Interviewer: The target is the hydrogenase isoenzymes formation protein HypC, from the Asgard group: MCLAIPGLVCEIISEKRVMVDITGVRREADTSLLEEPLDVGDYVLVHTGFIIQKLDPEQAKEDLKLWDEILSS

The starting nanobody, numbered sequentially along its chain, is: QVQLVESGGGLVQPGGSLRLSCAASGSISHFVLMGWYRQAPGEQRESVASMLDGGSTYYADSVKGRFTISRDNAKNTVALQMNSLKPEDTAVYYCHAAEIYDDHASKYWGQGTQVTVSS

Computed backbone of the complex, before any changes:
């Protein structure tokens, strides 16, 4: 069980699929678990190819800051 | 099939508190996320609070500091403690859960419980 790294939605592919940039690596993600609409620029959490959470930008920045601190030990 | 049943909604004065509970018909340990959404009349359903299987929590900005999500694995429940309630918190609150197996996912919803904050 792992902490998720926030990703940035960089492209809307279709109603059910988006492209997400996670630390410079882009990958497609399925949106079917969300009830909220997504736009380019939204922060999200991705689990095994599915978006599980839309994040407030300030929450996402805090999470990314935490990840940066963990990795820079 | 997993069923989610909410309880704890009601009418409360501004500044009051309510505790919502969501009971699952089976084990909650395999859900990647459990949480709460709400929907006010004429609005889209919005995420309020969620908890990942690792314990990480996420809150809507509008409820941060006032609401606390928690889980009790022994009772297969997830709860939302709502303090300092405001009229804008008036909505139907839905328990939500998600699981992911291999290359597909399932989501589950409760029937909703009404929370009304009236001055």
């Amino acid at each position: 069980m792992c902490l998720a790294i926030p990703g940035l939605v960089c492209e809307i592919i279709s109603e059910k699929r988006v492209m997400v940039d996670i630390t410079g690596v882009r990958r497609e993600a399925d949106t079917s678990l969300l009830e909220e609409p997504l736009d380019v620029g939204d922060y999200v959490l991705v689990h095994t190819g599915f978006i599980i959470q839309k994040l407030d930008p300030e929450q996402a920045k805090e999470d990314l800051k935490l990840w940066d601190e963990i990795l820079s030990s | 099939q997993v069923q989610l049943v909410e309880s704890g909604g009601g009418l409360v004065q501004p500044g009051g508190s309510l505790r919502l509970s969501c009971a699952a018909s089976g084990s909650i340990s395999h859900f990647v996320l459990m949480g709460w959404y709400r929907q006010a009349p004429g609005e889209q359903r919005e995420s309020v609070a969620s908890m990942l299987d690792g314990g990480s929590t996420y809150y809507a900005d509008s409820v941060k500091g006032r609401f606390t999500i928690s889980r009790d694995n022994a009772k297969n429940t997830v709860a939302l403690q709502m303090n300092s309630l405001k009229p804008e918190d008036t909505a139907v609150y839905y328990c939500h859960a998600a699981e992911i197996y291999d290359d597909h996912a399932s989501k589950y919803w409760g029937q909703g419980t009404q929370v009304t904050v009236s001055s």

Designer: Every structure and outcome here is a computed prediction, unconfirmed by experiment.

Interviewer: The starting nanobody is our template. If leucine 33 to glutamine, serine 56 to glycine and isoleucine 100 to valine were the only differences, would binding remain the same?

Designer: Yes, predicted binding is about the same, and the template stays. In CDR1, Gln33 only grazes the target's Ile52, where leucine nestles. In CDR2, Gly56 loses a faint contact. In CDR3, Val100 keeps the target's Phe50 but lets go of its Leu33 and His47. The contacts don't explain why these losses are tolerated.

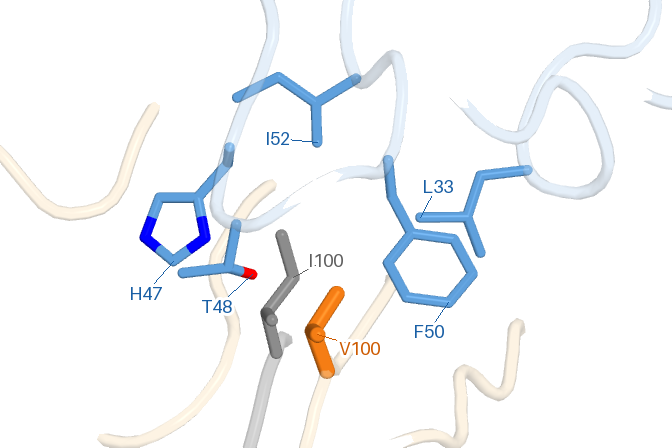
Isoleucine 100 to valine near target Leu33, His47 and Phe50, with the old side chain gray, the new one orange and target residues blue. Dashes in these pictures mark polar contacts in a single prediction; the text follows the consensus of the predictions, so the two can differ.

Interviewer: True or false: alanine 98 to isoleucine would boost affinity.

Designer: True, predicted affinity goes up. This CDR3 alanine reaches only the target's Leu33, while isoleucine also meets its Ile52. The larger side chain probably fills space between these hydrophobic residues, shielding them from water. Ile98 enters the template.

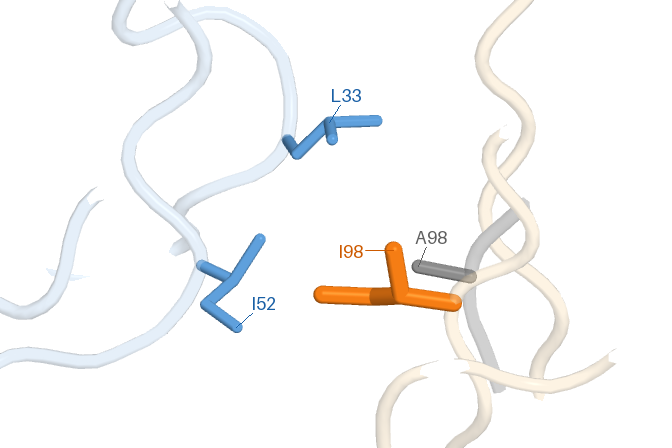
Alanine 98 to isoleucine, with target Leu33 and Ile52.

Interviewer: How does leucine 52 to isoleucine compare with the new template?

Designer: It matches it closely in predicted affinity. Both side chains rest against the target's Leu45, so moving the branch point seems to matter little at this CDR2 position. The template keeps leucine.

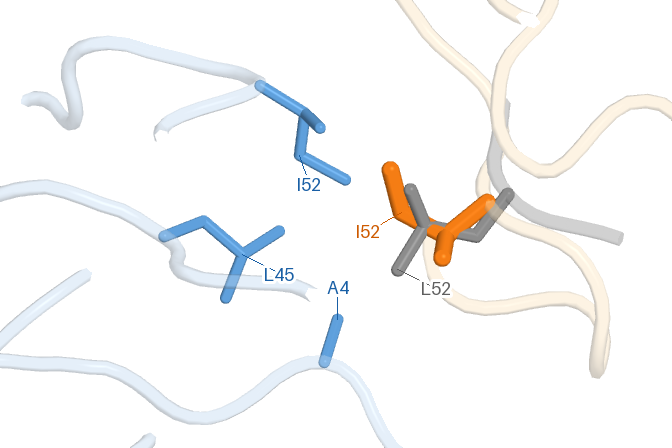
Leucine 52 to isoleucine, with target Ala4, Leu45 and Ile52.

Interviewer: Would leucine 33 to phenylalanine, serine 50 to glycine and tyrosine 58 to serine hurt the binder's grip?

Designer: Yes, predicted binding is far weaker, with no reliable placement on the target. In the template's CDR2, Ser50 hydrogen-bonds to the target's Gln53, while Tyr58 lies against its Leu45, Leu55, Gln59 and Asp63, hydrogen-bonding to the last. Serine cannot cover that surface, but the three replacements cannot be judged separately.

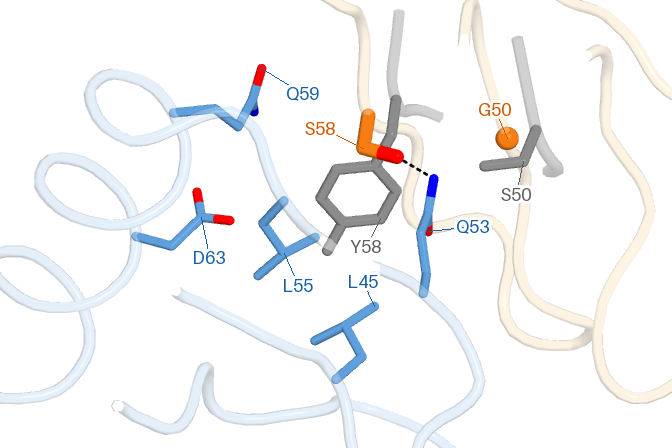
Tyrosine 58 to serine and serine 50 to glycine, with target Leu45, Gln53, Leu55, Gln59 and Asp63.

Interviewer: With only leucine 33 to tyrosine and tyrosine 58 to tryptophan, would binding stay the same?

Designer: No, it is predicted to fall sharply, and the complex has no dependable arrangement. Both replacements add bulk at existing contacts, position 33 against the target's Ile52 and position 58 against its Leu45 and Leu55. Crowding at either is plausible, though uncertain.

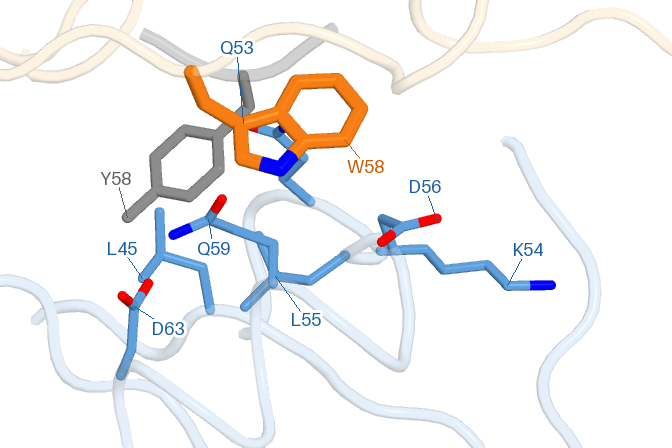
Tyrosine 58 to tryptophan, with target Leu45, Leu55, Gln59 and Asp63.

Interviewer: True or false: tyrosine 58 to leucine with isoleucine 100 to valine would raise affinity.

Designer: False; predicted affinity drops steeply. Leu58 touches the target's Gln53, Leu55 and Gln59 but loses Leu45 and the Asp63 hydrogen bond. Val100 again retains only the target's Phe50, and the binder's Thr57 loses its backbone bond to the target's Gln59. Valine was tolerated in the first round's combination, so I suspect the missing tyrosine.

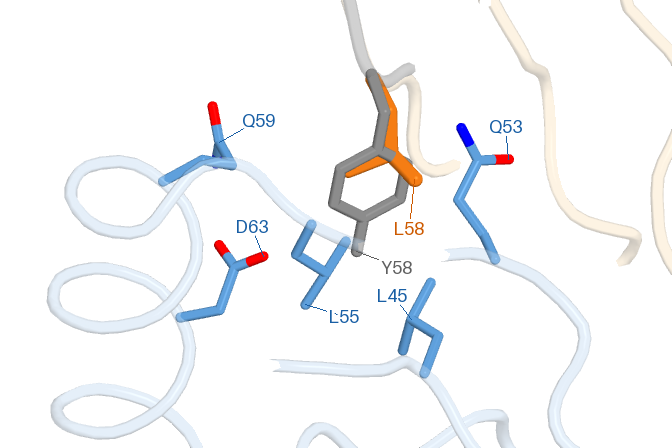
Tyrosine 58 to leucine, with target Leu45, Gln53, Leu55, Gln59 and Asp63.

Interviewer: Where does valine 32 to isoleucine with serine 50 to glycine stand against the template?

Designer: It falls short in predicted affinity. Ile32, in CDR1, keeps the target's His47 and adds its Ile52. However, Gly50 gives up the bond to the target's Gln53, and framework Tyr37 loses one to the target's Glu36. Glycine might also loosen its strand, but neither replacement is isolated.

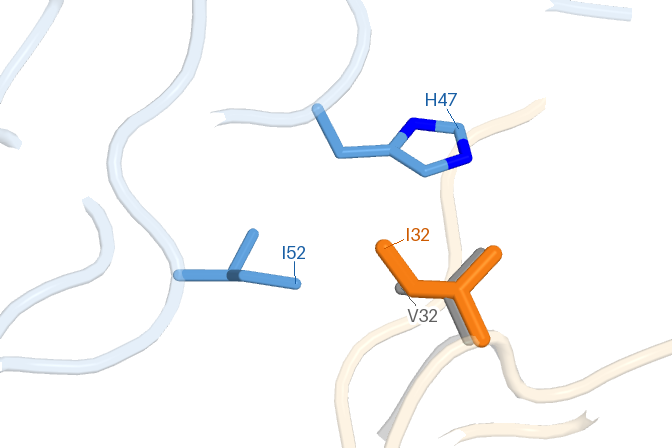
Valine 32 to isoleucine, with target His47 and Ile52.

Interviewer: Would serine 50 to lysine with tyrosine 58 to glycine weaken the grip?

Designer: Yes, severely in the prediction, which finds no convincing way to dock the binder. Glycine removes the ring covering the target's Leu45 and Leu55, while lysine puts a long, charged chain where a small serine meets the target's Gln53. Either could be disruptive.

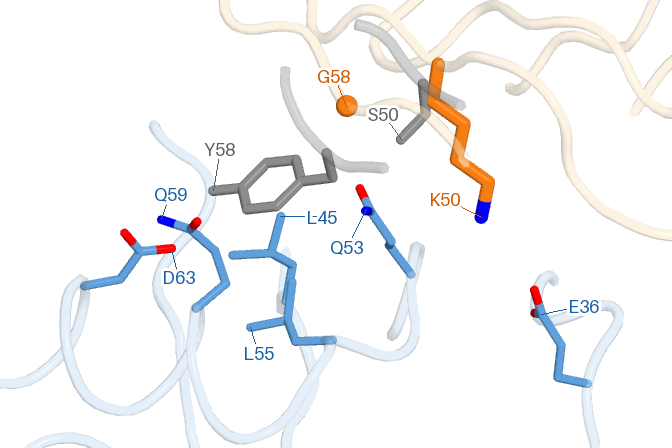
Tyrosine 58 to glycine and serine 50 to lysine, with target Glu36, Leu45, Gln53 and Leu55.

Interviewer: If lysine 107 to tyrosine were the sole replacement, would binding be unchanged?

Designer: No, a large decrease is predicted. This CDR3 lysine forms a salt bridge with the target's Glu35, hydrogen-bonds to the backbone of its Ser32 and leans on its Leu33. Tyrosine preserves only the Leu33 contact. This acidic loop appears to want a positive charge facing it.

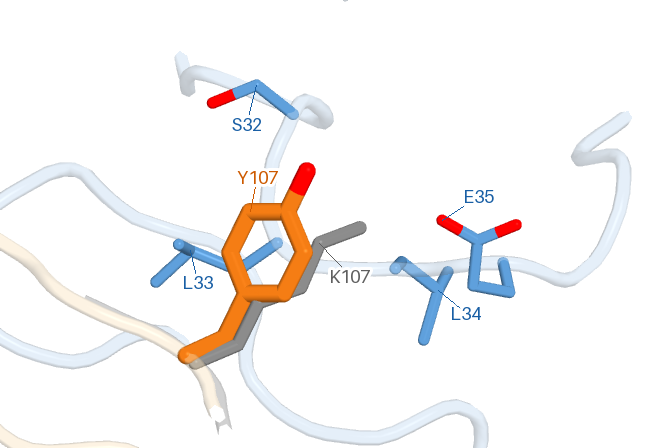
Lysine 107 to tyrosine, with target Ser32, Leu33, Leu34 and Glu35.

Interviewer: True or false: leucine 52 to aspartate with threonine 57 to leucine would increase affinity.

Designer: True, predicted affinity rises, and both join the template. Position 52 shifts from the target's Leu45 to its Ala4. Position 57 keeps its bond to the target's Gln59, which uses the binder's backbone. The binder's Val32, Ser47 and Asp53 gain, respectively, contact with the target's Ile52, contact with Gln53 and a hydrogen bond to His47. Tyr58 loses the target's Gln59 and its Asp63 bond. The benefit may come from this wider resettling, and neither replacement can claim it alone.

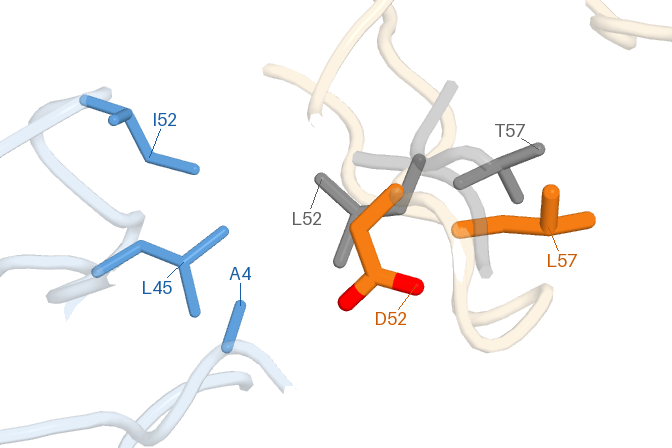
Leucine 52 to aspartate and threonine 57 to leucine, with target Ala4, Leu45 and Ile52.

Interviewer: How does the combination of tyrosine 58 to histidine, aspartate 103 to asparagine and serine 106 to arginine compare?

Designer: It is predicted to bind less well than the template. His58 still meets the target's Leu45 and Leu55, and CDR3 positions 103 and 106 remain marginal. The binder's Ser47 loses the target's Gln53, and its Tyr59 loses a backbone bond to the target's Gln59. A smaller, more polar ring may suit the leucines less, though it isn't tested alone.

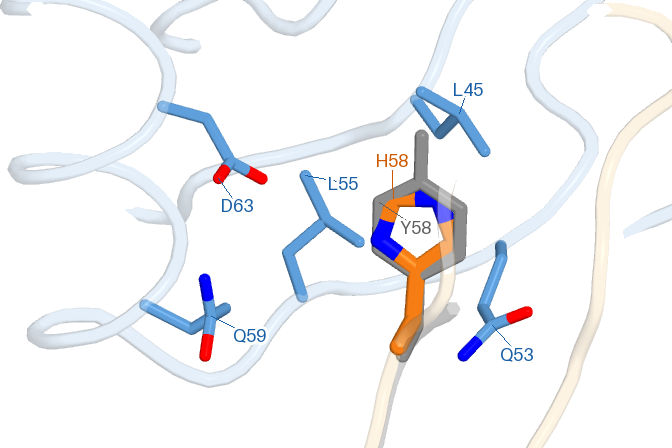
Tyrosine 58 to histidine, with target Leu45, Gln53 and Leu55.

Interviewer: Would alanine 105 to leucine hurt the grip?

Designer: Yes, modelled binding weakens. This CDR3 alanine touches the target's Leu33 and Phe50, whereas leucine keeps only Phe50. The binder's Ile98 also loses the target's Leu33, while Ile100 trades the target's Thr48 for that leucine. Extra bulk seems to disturb how the loop fits this hydrophobic patch.

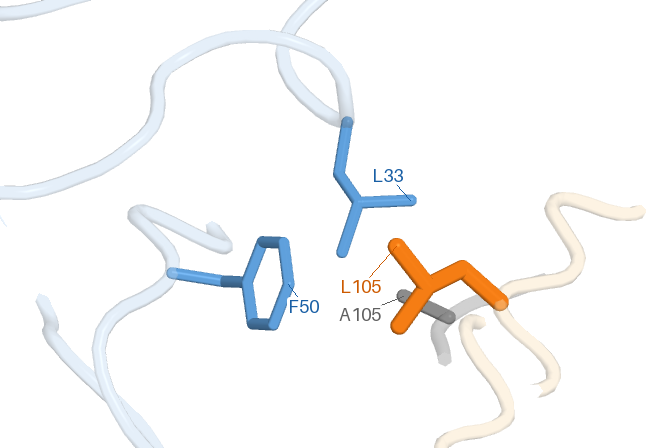
Alanine 105 to leucine, with target Leu33 and Phe50.

Interviewer: Would binding stay level with aspartate 53 to threonine, glycine 54 to aspartate and isoleucine 98 to methionine?

Designer: No, it is expected to decrease. Met98 keeps the target's Leu33 and Ile52, but Thr53 loses the bond to its His47, and Asp54 finds no lasting partner. Despite gains elsewhere, the binder's Leu33, Ser47 and Asp52 also lose contacts. Aspartate may suit the histidine better than threonine does, but the cause is not isolated.

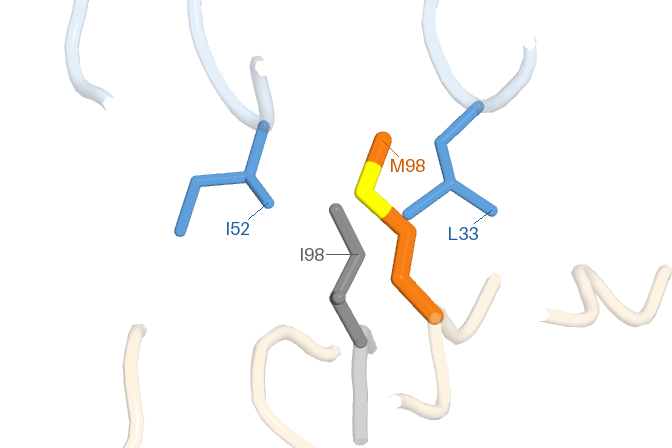
Isoleucine 98 to methionine, with target Leu33 and Ile52.

Interviewer: True or false: phenylalanine 31 to leucine, serine 50 to alanine and alanine 105 to glycine would boost affinity.

Designer: True, affinity improves in the prediction, and the template takes all three. Position 31 has no steady hold on the target either way. Ala50 gives up the bond to the target's Gln53, and Gly105 only brushes its Leu33 and Phe50. The binder's Ile100 swaps the target's Thr48 for Leu33, but that also happens with Leu105. The contacts don't account for this gain.

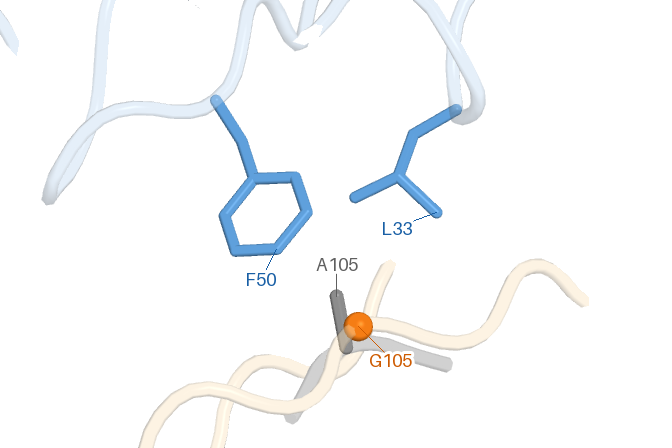
Alanine 105 to glycine, with target Leu33 and Phe50.

Interviewer: How does a variant with aspartate 52 to proline, aspartate 53 to leucine and tyrosine 58 to leucine fare?

Designer: It trails the template in predicted affinity. Pro52 meets the target's Leu45 instead of Ala4, Leu53 cannot keep the hydrogen bond to its His47, and Leu58 exchanges its Leu45 for Gln53 while holding Leu55. The lost bond and lost ring are both plausible causes.

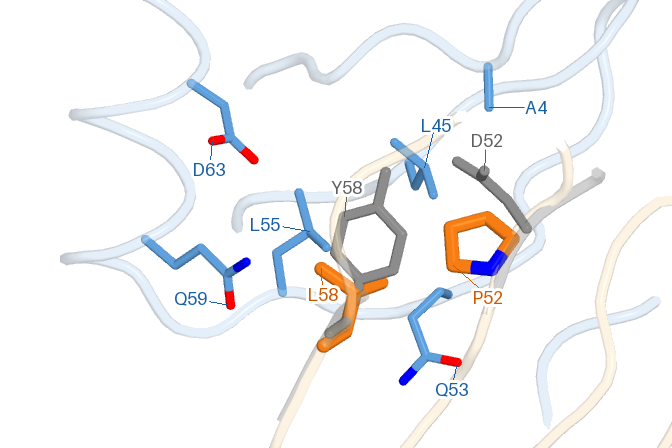
Tyrosine 58 to leucine and aspartate 52 to proline, with target Ala4, Leu45, Gln53 and Leu55.

Interviewer: Would tyrosine 58 to alanine, by itself, loosen the grip?

Designer: Yes, predicted binding weakens. Alanine touches the target's Gln53 but neither Leu45 nor Leu55. The binder's Val32 loses the target's Ile52, and Leu57 its bond to Gln59, although Ser56 gains a bond to the target's Ala4 backbone. This isolates the tyrosine's value, probably as a broad cover for both leucines.

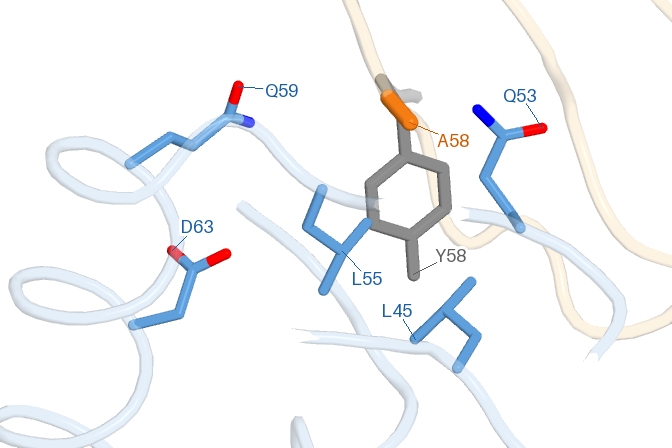
Tyrosine 58 to alanine, with target Leu45, Gln53 and Leu55.

Interviewer: If alanine 50 to serine, leucine 57 to threonine and histidine 104 to glutamate were the only differences, would binding hold?

Designer: No, the prediction is a decrease. Ser50 restores the bond to the target's Gln53, Thr57 keeps the backbone bond to its Gln59, and Glu104 skims its Phe50 as histidine does. The contacts leave the decline unexplained, but regaining a hydrogen bond is no guarantee of improvement.

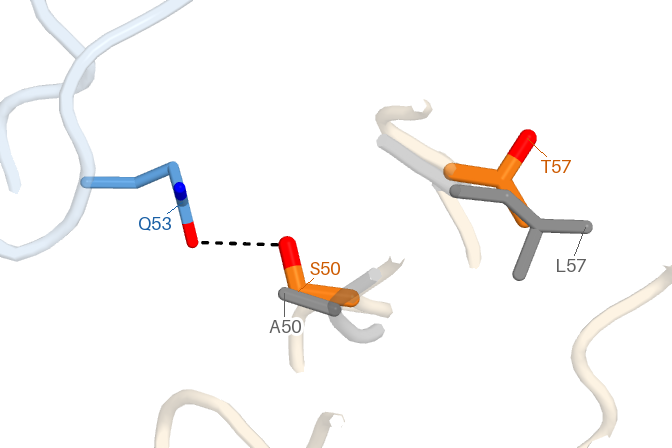
Leucine 57 to threonine and alanine 50 to serine, with target Gln53.

Interviewer: True or false: leucine 57 to asparagine with glycine 105 to glutamine would raise affinity.

Designer: False; predicted affinity goes down. Asn57 preserves the backbone bond, and Gln105 presses against the target's Leu33 and Phe50. Other contacts appear, but the binder's Tyr37 loses its bond to the target's Glu36. A larger, polar side chain may suit that hydrophobic patch poorly, though losing Leu57 could also matter.

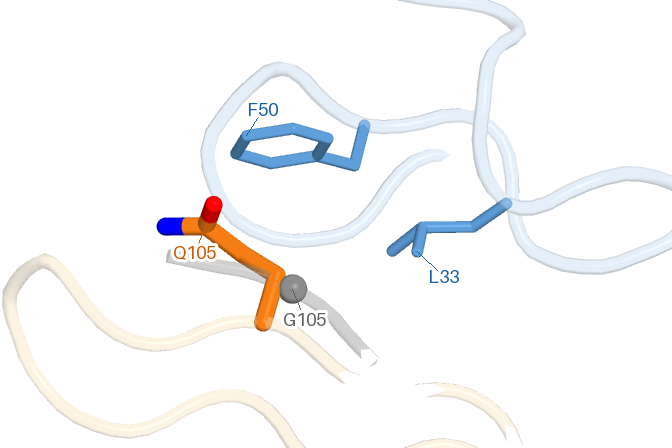
Glycine 105 to glutamine, with target Leu33 and Phe50.

Interviewer: Which design is best overall?

Designer: The template carrying Leu31, Ala50, Asp52, Leu57, Ile98 and Gly105. It is predicted to bind far better than the start, with a confidently modelled interface: QVQLVESGGGLVQPGGSLRLSCAASGSISHLVLMGWYRQAPGEQRESVAAMDDGGSLYYADSVKGRFTISRDNAKNTVALQMNSLKPEDTAVYYCHAIEIYDDHGSKYWGQGTQVTVSS

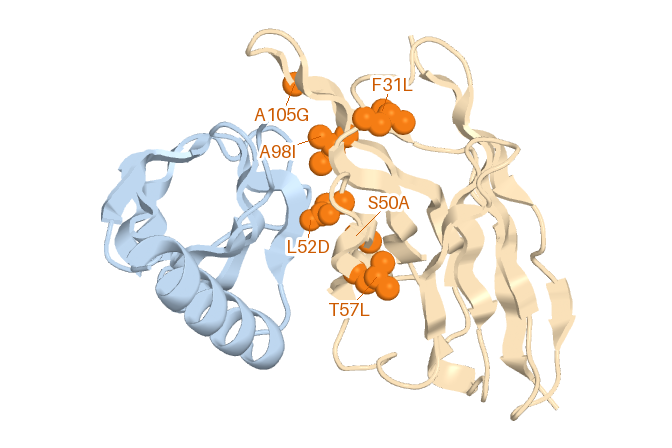
The whole final complex, with the target pale blue, the binder pale orange and side chains differing from the start as orange spheres.

Interviewer: What does this target want from a binder?

Designer: The predictions favor hydrophobic side chains against its Leu33, His47, Phe50 and Ile52, supplied by the binder's Val32, Leu33, Ile98 and Ile100. They favor tyrosine at 58 over the target's Leu45 and Leu55, and lysine at 107 facing its Glu35.

Around these, the binder's Asp53 hydrogen-bonds to the target's His47, and Leu57's backbone to its Gln59. The framework helps too, pairing Tyr37 with the target's Glu36, Trp109 with Glu35, Ser47 with Gln53 and Lys64 with Asp56. Binder Asp52, Leu57, Leu31, Ala50 and Gly105 are favored only in combinations.

The predictions argue against replacing Tyr58, removing the charge at 107 or adding bulk at 105. Aromatic rings at binder position 33 and glycine at 50 also look risky, though neither appears alone.